Engineer: The target is a bacterial DUF2325 domain-containing protein: MCVALIGGMDRLKREYERTADGYDIDLRHFARGCPSFEKRLNGMDTIIIFTNRISHDARKVAIAKGNSMGVPVLMCHSSGISSLKRCLCEIKE

The starting minibinder is: MYVIQYAVFLKRSGRYEPRMFEMPAETPARRVRREIERLARRRGYDNVIFAGSREDYEDAIRILQ

The two are predicted to dock like this:
């Protein structure tokens, strides 16, 4: 299962990826303001948006792309590891 | 006790339906998600945005308009 995480803290990238590995999820982390991430979302099964740490433009792109792909979009207003764990639990369980 | 769950039902055509659900607070999060997904499919929608707060929900609606 492949999950895109858009936004959040760049310094937590390794921790985000390690956390997802614990759920047997292949996580692709796209930092805030990455301008070319839209095509790289192809093939993702779910999109997670950390809305407190994302650019306005990236938020719009992520929502639009999730709709065109027909995959669920989870909007989370915080960006910590515990927040990621909650989102991943909802996906796997 | 009940909490409000925020979602937006989506169709590939761009049609959308914002929804709020009162759910018992003790309801497991994955059950809440699955019930909402099932309802969206019954109403003919292809996908769902799950918003973790009213603010995120309002923002999603503004983007889809």
């Amino acid at each position: 299962m492949c999950v895109a995480l858009i936004g959040g803290m760049d310094r937590l990238k390794r921790e985000y990826e390690r956390t997802a590995d614990g759920y047997d999820i292949d996580l692709r982390h796209f930092a805030r303001g990455c301008p070319s991430f839209e095509k790289r979302l192809n093939g993702m099964d779910t999109i997670i948006i950390f809305t407190n740490r994302i650019s306005h433009d990236a938020r719009k792109v992520a929502i639009a792309k999730g709709n065109s792909m027909g995959v669920p979009v989870l909007m989370c207003h915080s960006s910590g590891i515990s927040s990621l764990k909650r989102c991943l639990c909802e996906i796997k369980e | 006790m009940y909490v409000i769950q925020y979602a937006v039902f989506l169709k590939r055509s761009g049609r959308y339906e914002p929804r709020m659900f009162e759910m018992p607070a003790e309801t497991p999060a994955r059950r809440v998600r699955r019930e909402i997904e099932r309802l969206a499919r019954r109403r003919g929608y292809d996908n769902v945005i799950f918003a973790g707060s009213r603010e995120d929900y309002e923002d999603a609606i503004r983007i889809l308009q």

Analyst: All structures and binding effects here are model predictions, so experiments might show something different.

Engineer: What does R30->H/D56->T/I63->V do in the binder's helices?

Analyst: The modelled interface deteriorates. Binder H30 still touches target E93 but loses arginine's hydrogen bond to its backbone, and T56 loses aspartate's bond to target T51. V63 keeps isoleucine's partners. Either lost bond could contribute.

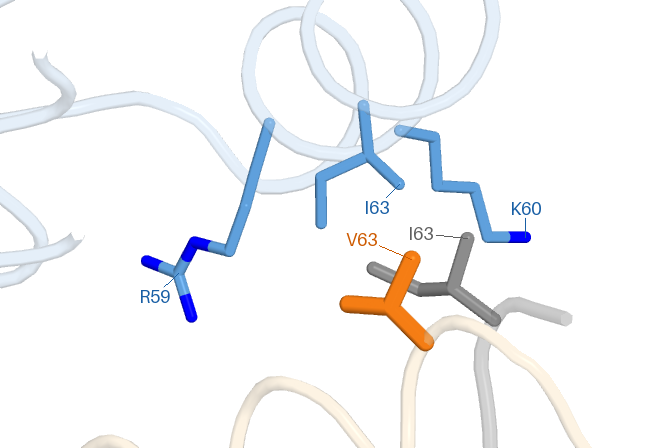
Binder I63->V is shown with target R59, K60 and I63, with the old side chain gray, the new one orange and target residues blue. Only one of the repeated predictions is pictured each time, with dashes for its possible hydrogen bonds; the text counts only contacts that most of the models share.

Engineer: And D56->S alone?

Analyst: Predicted affinity falls. Serine stays against target M75 but neither touches nor hydrogen-bonds to T51, suggesting that aspartate's longer reach and carboxylate matter.

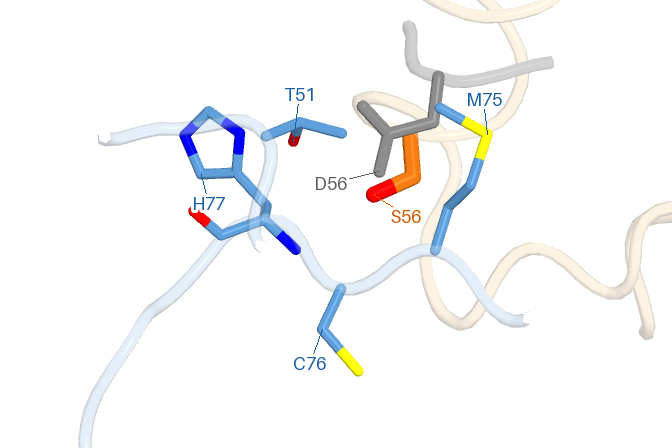
Binder D56->S is shown with target T51, M75, C76 and H77.

Engineer: How does A29->L/N47->K/I63->M fare?

Analyst: It is predicted to be very damaging, leaving no reliable binding arrangement. Binder N47, in strand 3, ordinarily hydrogen-bonds to the backbone of target G66 and V71. Lysine may fit poorly there, though the other mutations could be responsible.

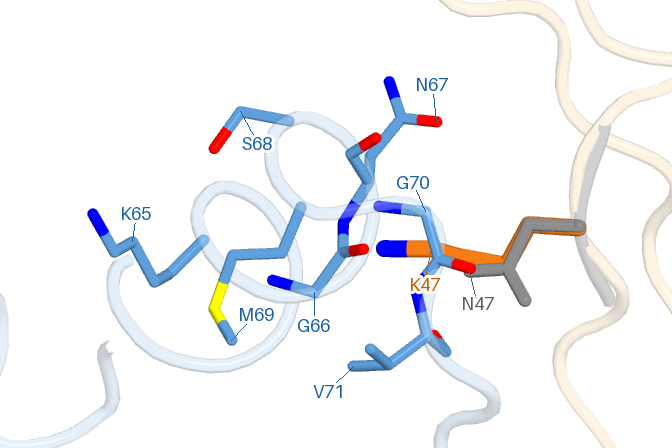
Binder N47->K is overlaid on the earlier pose near target G66, G70 and V71.

Engineer: What about A60->I/I63->M, in helix 2?

Analyst: Predicted affinity falls sharply, and the binder's placement becomes uncertain. Its small A60 rests against target M75, where branched isoleucine may lack room, but I63->M could also contribute.

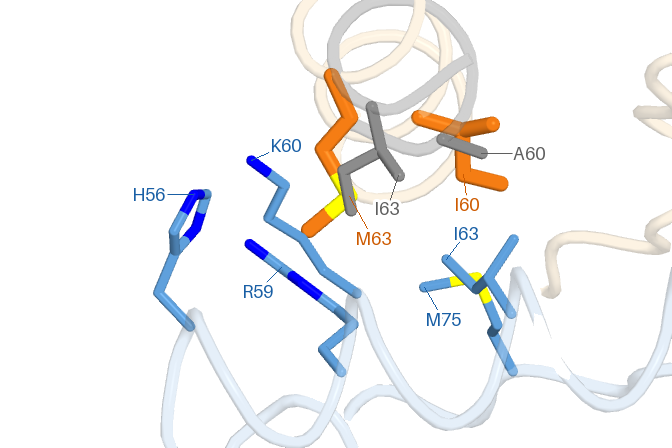
Binder A60->I/I63->M is shown with target R59, K60, I63 and M75.

Engineer: What comes of L10->F/D46->L/A60->E?

Analyst: The modelled interface deteriorates badly, with no dependable new contacts. Originally, binder L10 meets target N67, and binder D46 only grazes target G70. Putting a charge at binder position 60, beside hydrophobic target M75, is one plausible cost.

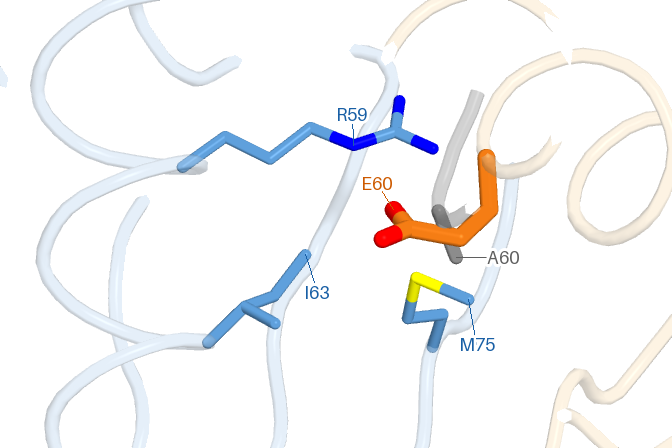
Binder A60->E is shown with target R59, I63 and M75.

Engineer: And the step S53->D/R54->E/I63->L?

Analyst: It is predicted to be damaging. Binder positions 53 and 54 have little target contact either way. L63 keeps target R59 and K60 but trades target I63 for H56, while binder D56 gains a hydrogen bond to target H77. These mixed changes leave the cause unclear.

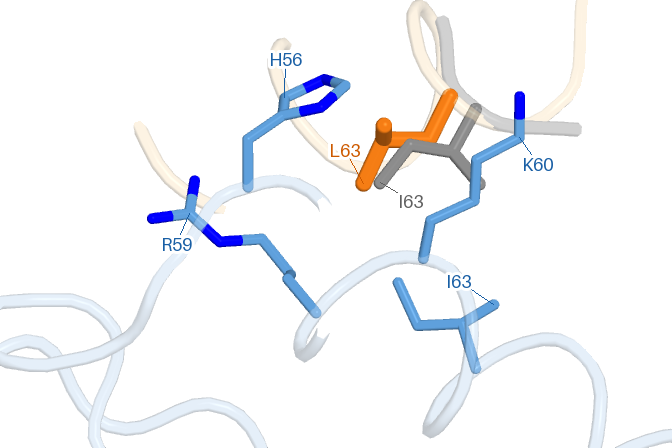
Binder I63->L is shown with target H56, R59, K60 and I63.

Engineer: What happens with N47->R/I63->L?

Analyst: Predicted affinity drops steeply, and no convincing complex emerges. The previous variant still docks with L63, so suspicion falls on arginine, which may be too long to reproduce asparagine's bonds to the target backbone.

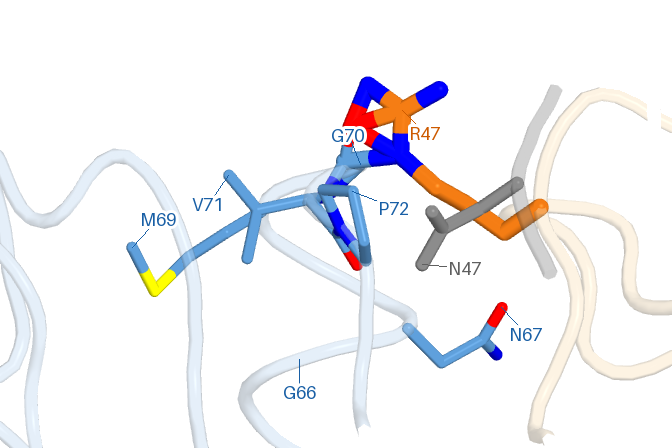
Binder N47->R is shown with target G66, G70 and V71.

Engineer: How about R12->Q/N47->D/V48->L?

Analyst: This is predicted to be severely damaging, with docking unresolved. In the starting design, binder R12 skims target N67 and S68, and binder V48 pairs with target V73 through the backbone. Aspartate's side chain cannot donate hydrogen bonds as asparagine's does, a possible cause that this step doesn't isolate.

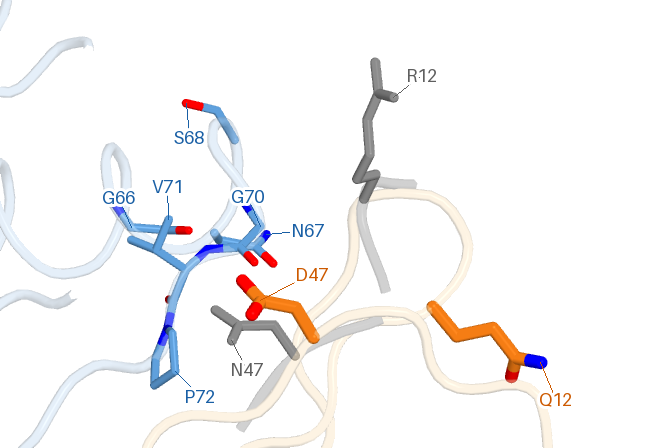
Binder R12->Q/N47->D is overlaid on the earlier pose near target G66, N67, S68 and V71.

Engineer: What does L10->H/F50->D/I63->E do?

Analyst: The modelled interface deteriorates greatly, and the binder cannot be placed reliably. Its F50 normally lies against target L74, and its I63 against target R59, K60 and I63. Carboxylates probably suit that packing poorly, though L10->H may share the blame.

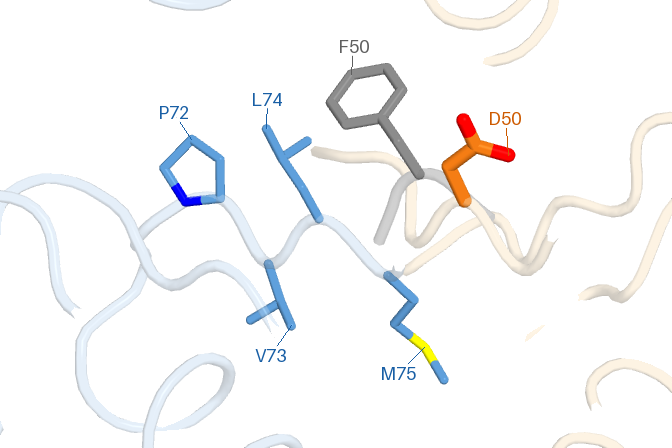
Binder F50->D is shown with target P72, V73, L74 and M75.

Engineer: And D56->P/A60->F?

Analyst: Predicted affinity falls a long way, without a trustworthy structure to inspect. Proline removes the side chain that bonds to target T51 and may distort helix 2, while phenylalanine may crowd target M75. The starting sequence remains the best design so far.

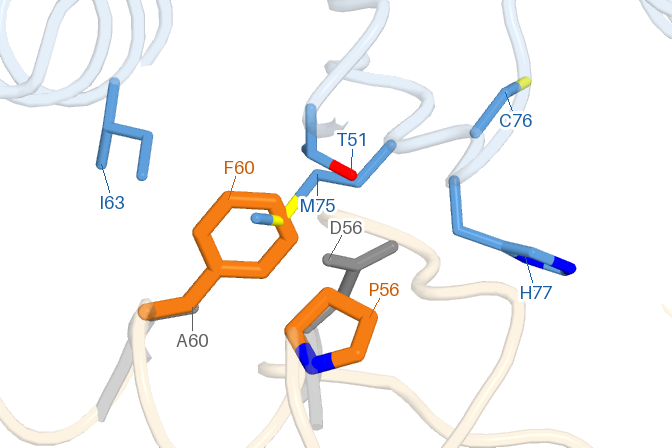
Binder D56->P/A60->F is overlaid on the earlier pose near target T51, I63 and M75.

Engineer: What about G52->H, in the loop after strand 3?

Analyst: The modelled interface improves, making this the best design so far. Histidine keeps glycine's backbone hydrogen bond with target M75, and adds packing against target C76 and a hydrogen bond to E90. Its polar ring apparently reaches surface that glycine leaves unused.

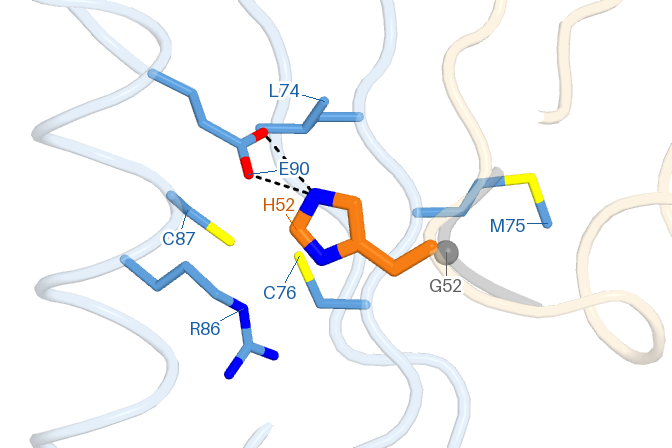
Binder G52->H is shown with target M75, C76 and E90.

Engineer: With H52 kept, how does R30->G/D56->T/L64->Y fare?

Analyst: It is predicted to be highly damaging. Binder G30 swaps packing on target E93 for a backbone hydrogen bond, and Y64 meets target I63 more fully than leucine does. Threonine packs in aspartate's place but loses its bonds to target T51 and the H77 backbone. That echoes D56->S, although glycine might also loosen helix 1.

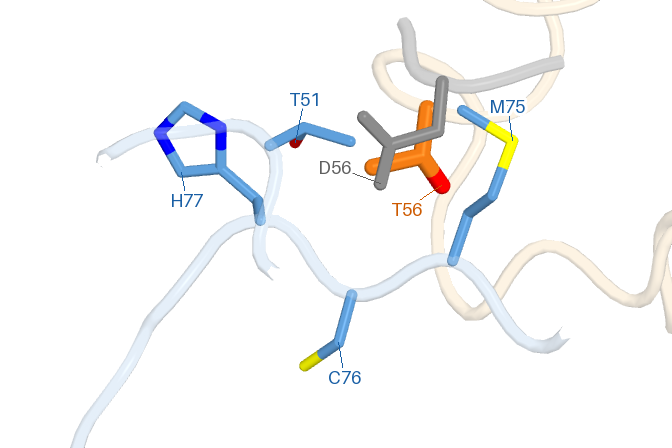
Binder D56->T is shown with target T51, M75, C76 and H77.

Engineer: And the loop mutation Y45->F?

Analyst: It is predicted to be tolerated, with no clear gain, and isn't carried forward. Neither ring contacts the target consistently, so the hydroxyl seems dispensable.

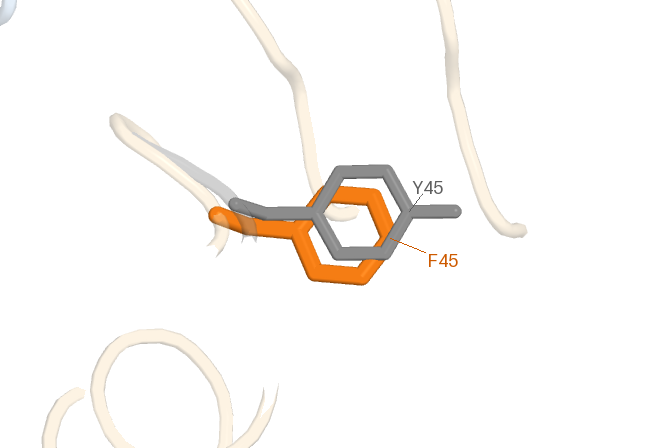
Binder Y45->F is shown with no target residue close enough to draw.

Engineer: What does S13->D/R33->L do?

Analyst: Predicted affinity rises greatly, and both mutations join the best design so far. In helix 1, binder R33 touches target I91, whereas leucine settles against L74 and E90, plausibly a better nonpolar fit. Binder H52 also gains packing against target R86 and E90. Binder loop position 13 makes no lasting contact either way.

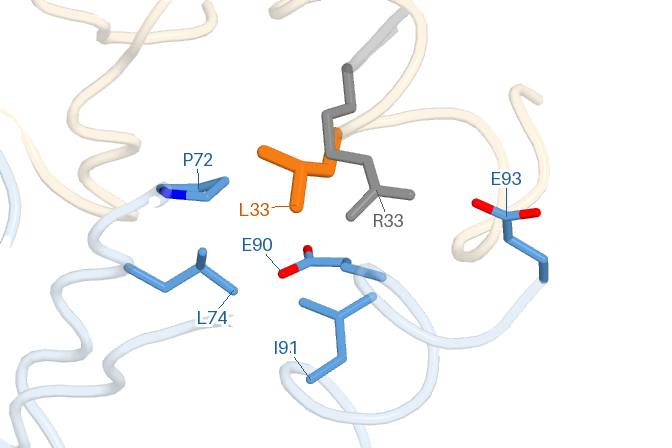
Binder R33->L is shown with target L74, E90 and I91.

Engineer: How about F50->K, in strand 3?

Analyst: Predicted affinity is essentially unchanged, so F50 stays. Lysine preserves the backbone bonds to target V73 and M75 and the packing against L74 and E90, adding a salt bridge to E90. Its long hydrocarbon stem may stand in for the ring.

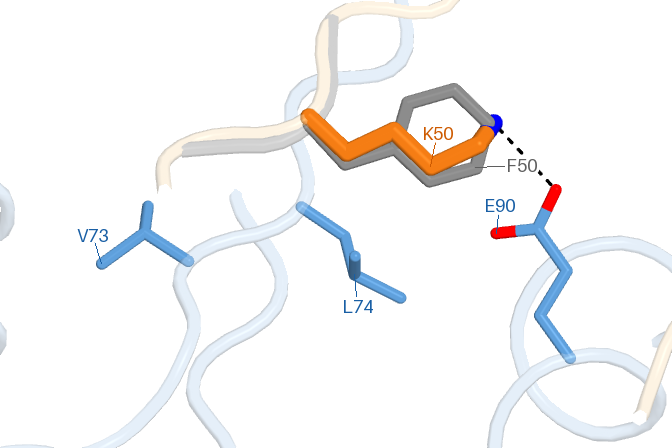
Binder F50->K is shown with target V73, L74 and E90.

Engineer: And V48->I, on the same strand?

Analyst: The modelled interface deteriorates drastically, leaving no credible placement. Valine's backbone pairs with target V73, as isoleucine's could in principle. The extra carbon may not fit, but the contacts don't explain so large an effect.

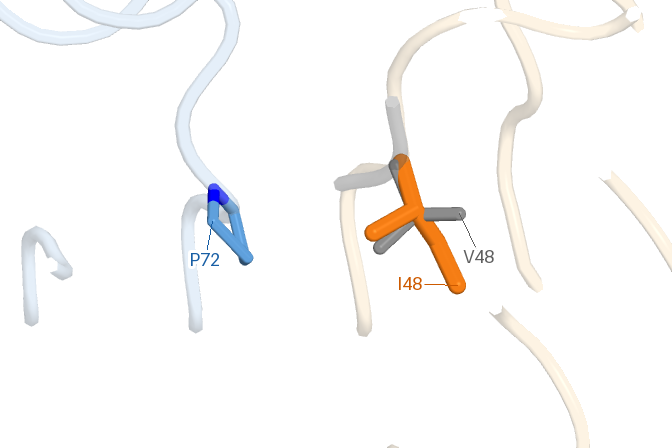
Binder V48->I is shown with target P72.

Engineer: What happens on reverting with L33->R?

Analyst: Predicted affinity falls sharply. Arginine returns to target I91, giving up leucine's contacts with L74 and E90. Binder D13 is still present, so this step points to leucine as the main source of the earlier gain, and L33 stays.

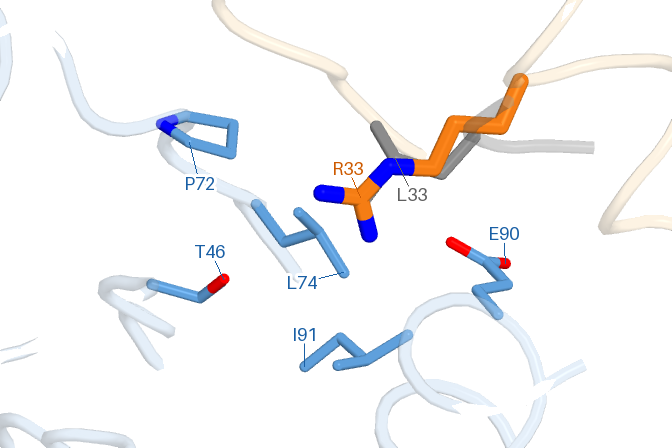
Binder L33->R is shown with target L74, E90 and I91.

Engineer: What about Y2->N/F21->I/R31->E?

Analyst: It is predicted to be advantageous, and all three are kept. These binder positions, in strand 1, strand 2 and helix 1, have no stable target contact before or after, so the contacts leave the gain unexplained.

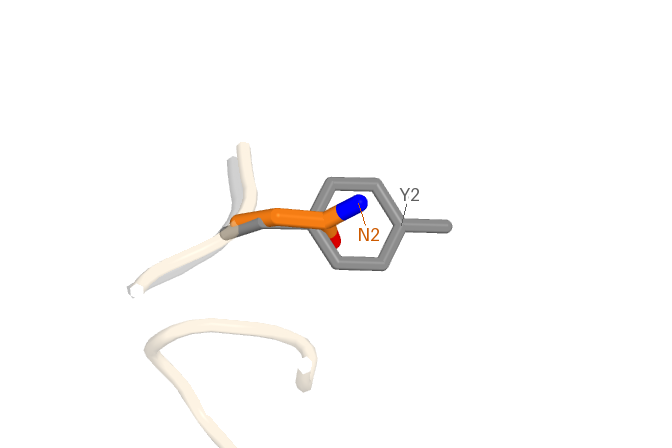
Binder Y2->N is shown with no target residue near enough to draw.

Engineer: Which design is best overall?

Analyst: The one carrying Y2->N/S13->D/F21->I/R31->E/R33->L/G52->H, with a confidently modelled interface predicted to be far better than the starting one: MNVIQYAVFLKRDGRYEPRMIEMPAETPAREVLREIERLARRRGYDNVIFAHSREDYEDAIRILQ

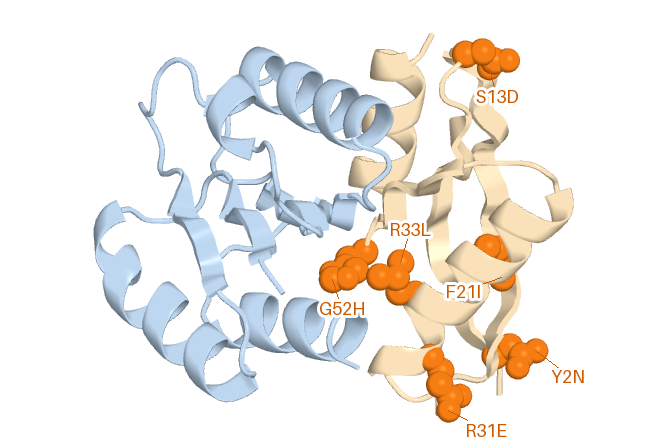
The final complex has the target in pale blue, the binder in pale orange and side chains that differ from the start as orange spheres.

Engineer: So what does this target want from a binder?

Analyst: The predictions favor a binder that pairs its backbone with target V73 and M75 through positions 48, 50 and 52. Valine is preferred to isoleucine at 48, while 50 accepts phenylalanine or lysine, both able to lie against target L74. Binder N47 offers a short amide to the target backbone, and H52 a polar ring to target C76, R86 and E90. Leucine is strongly favored over arginine at binder position 33, although its direct contacts don't persist in the final model.

In helix 2, the predictions favor D56 for hydrogen bonds to target T51 and H77. The best design also retains acidic D59 opposite target R59, small A60 against target M75, and hydrophobic I63 against the target helix.

They argue against serine at binder position 56 and, less directly, threonine or proline there. Charge at 47, larger residues at 60, aspartate at 50 and replacements of binder I63 also look risky, but that evidence comes only from combined mutations.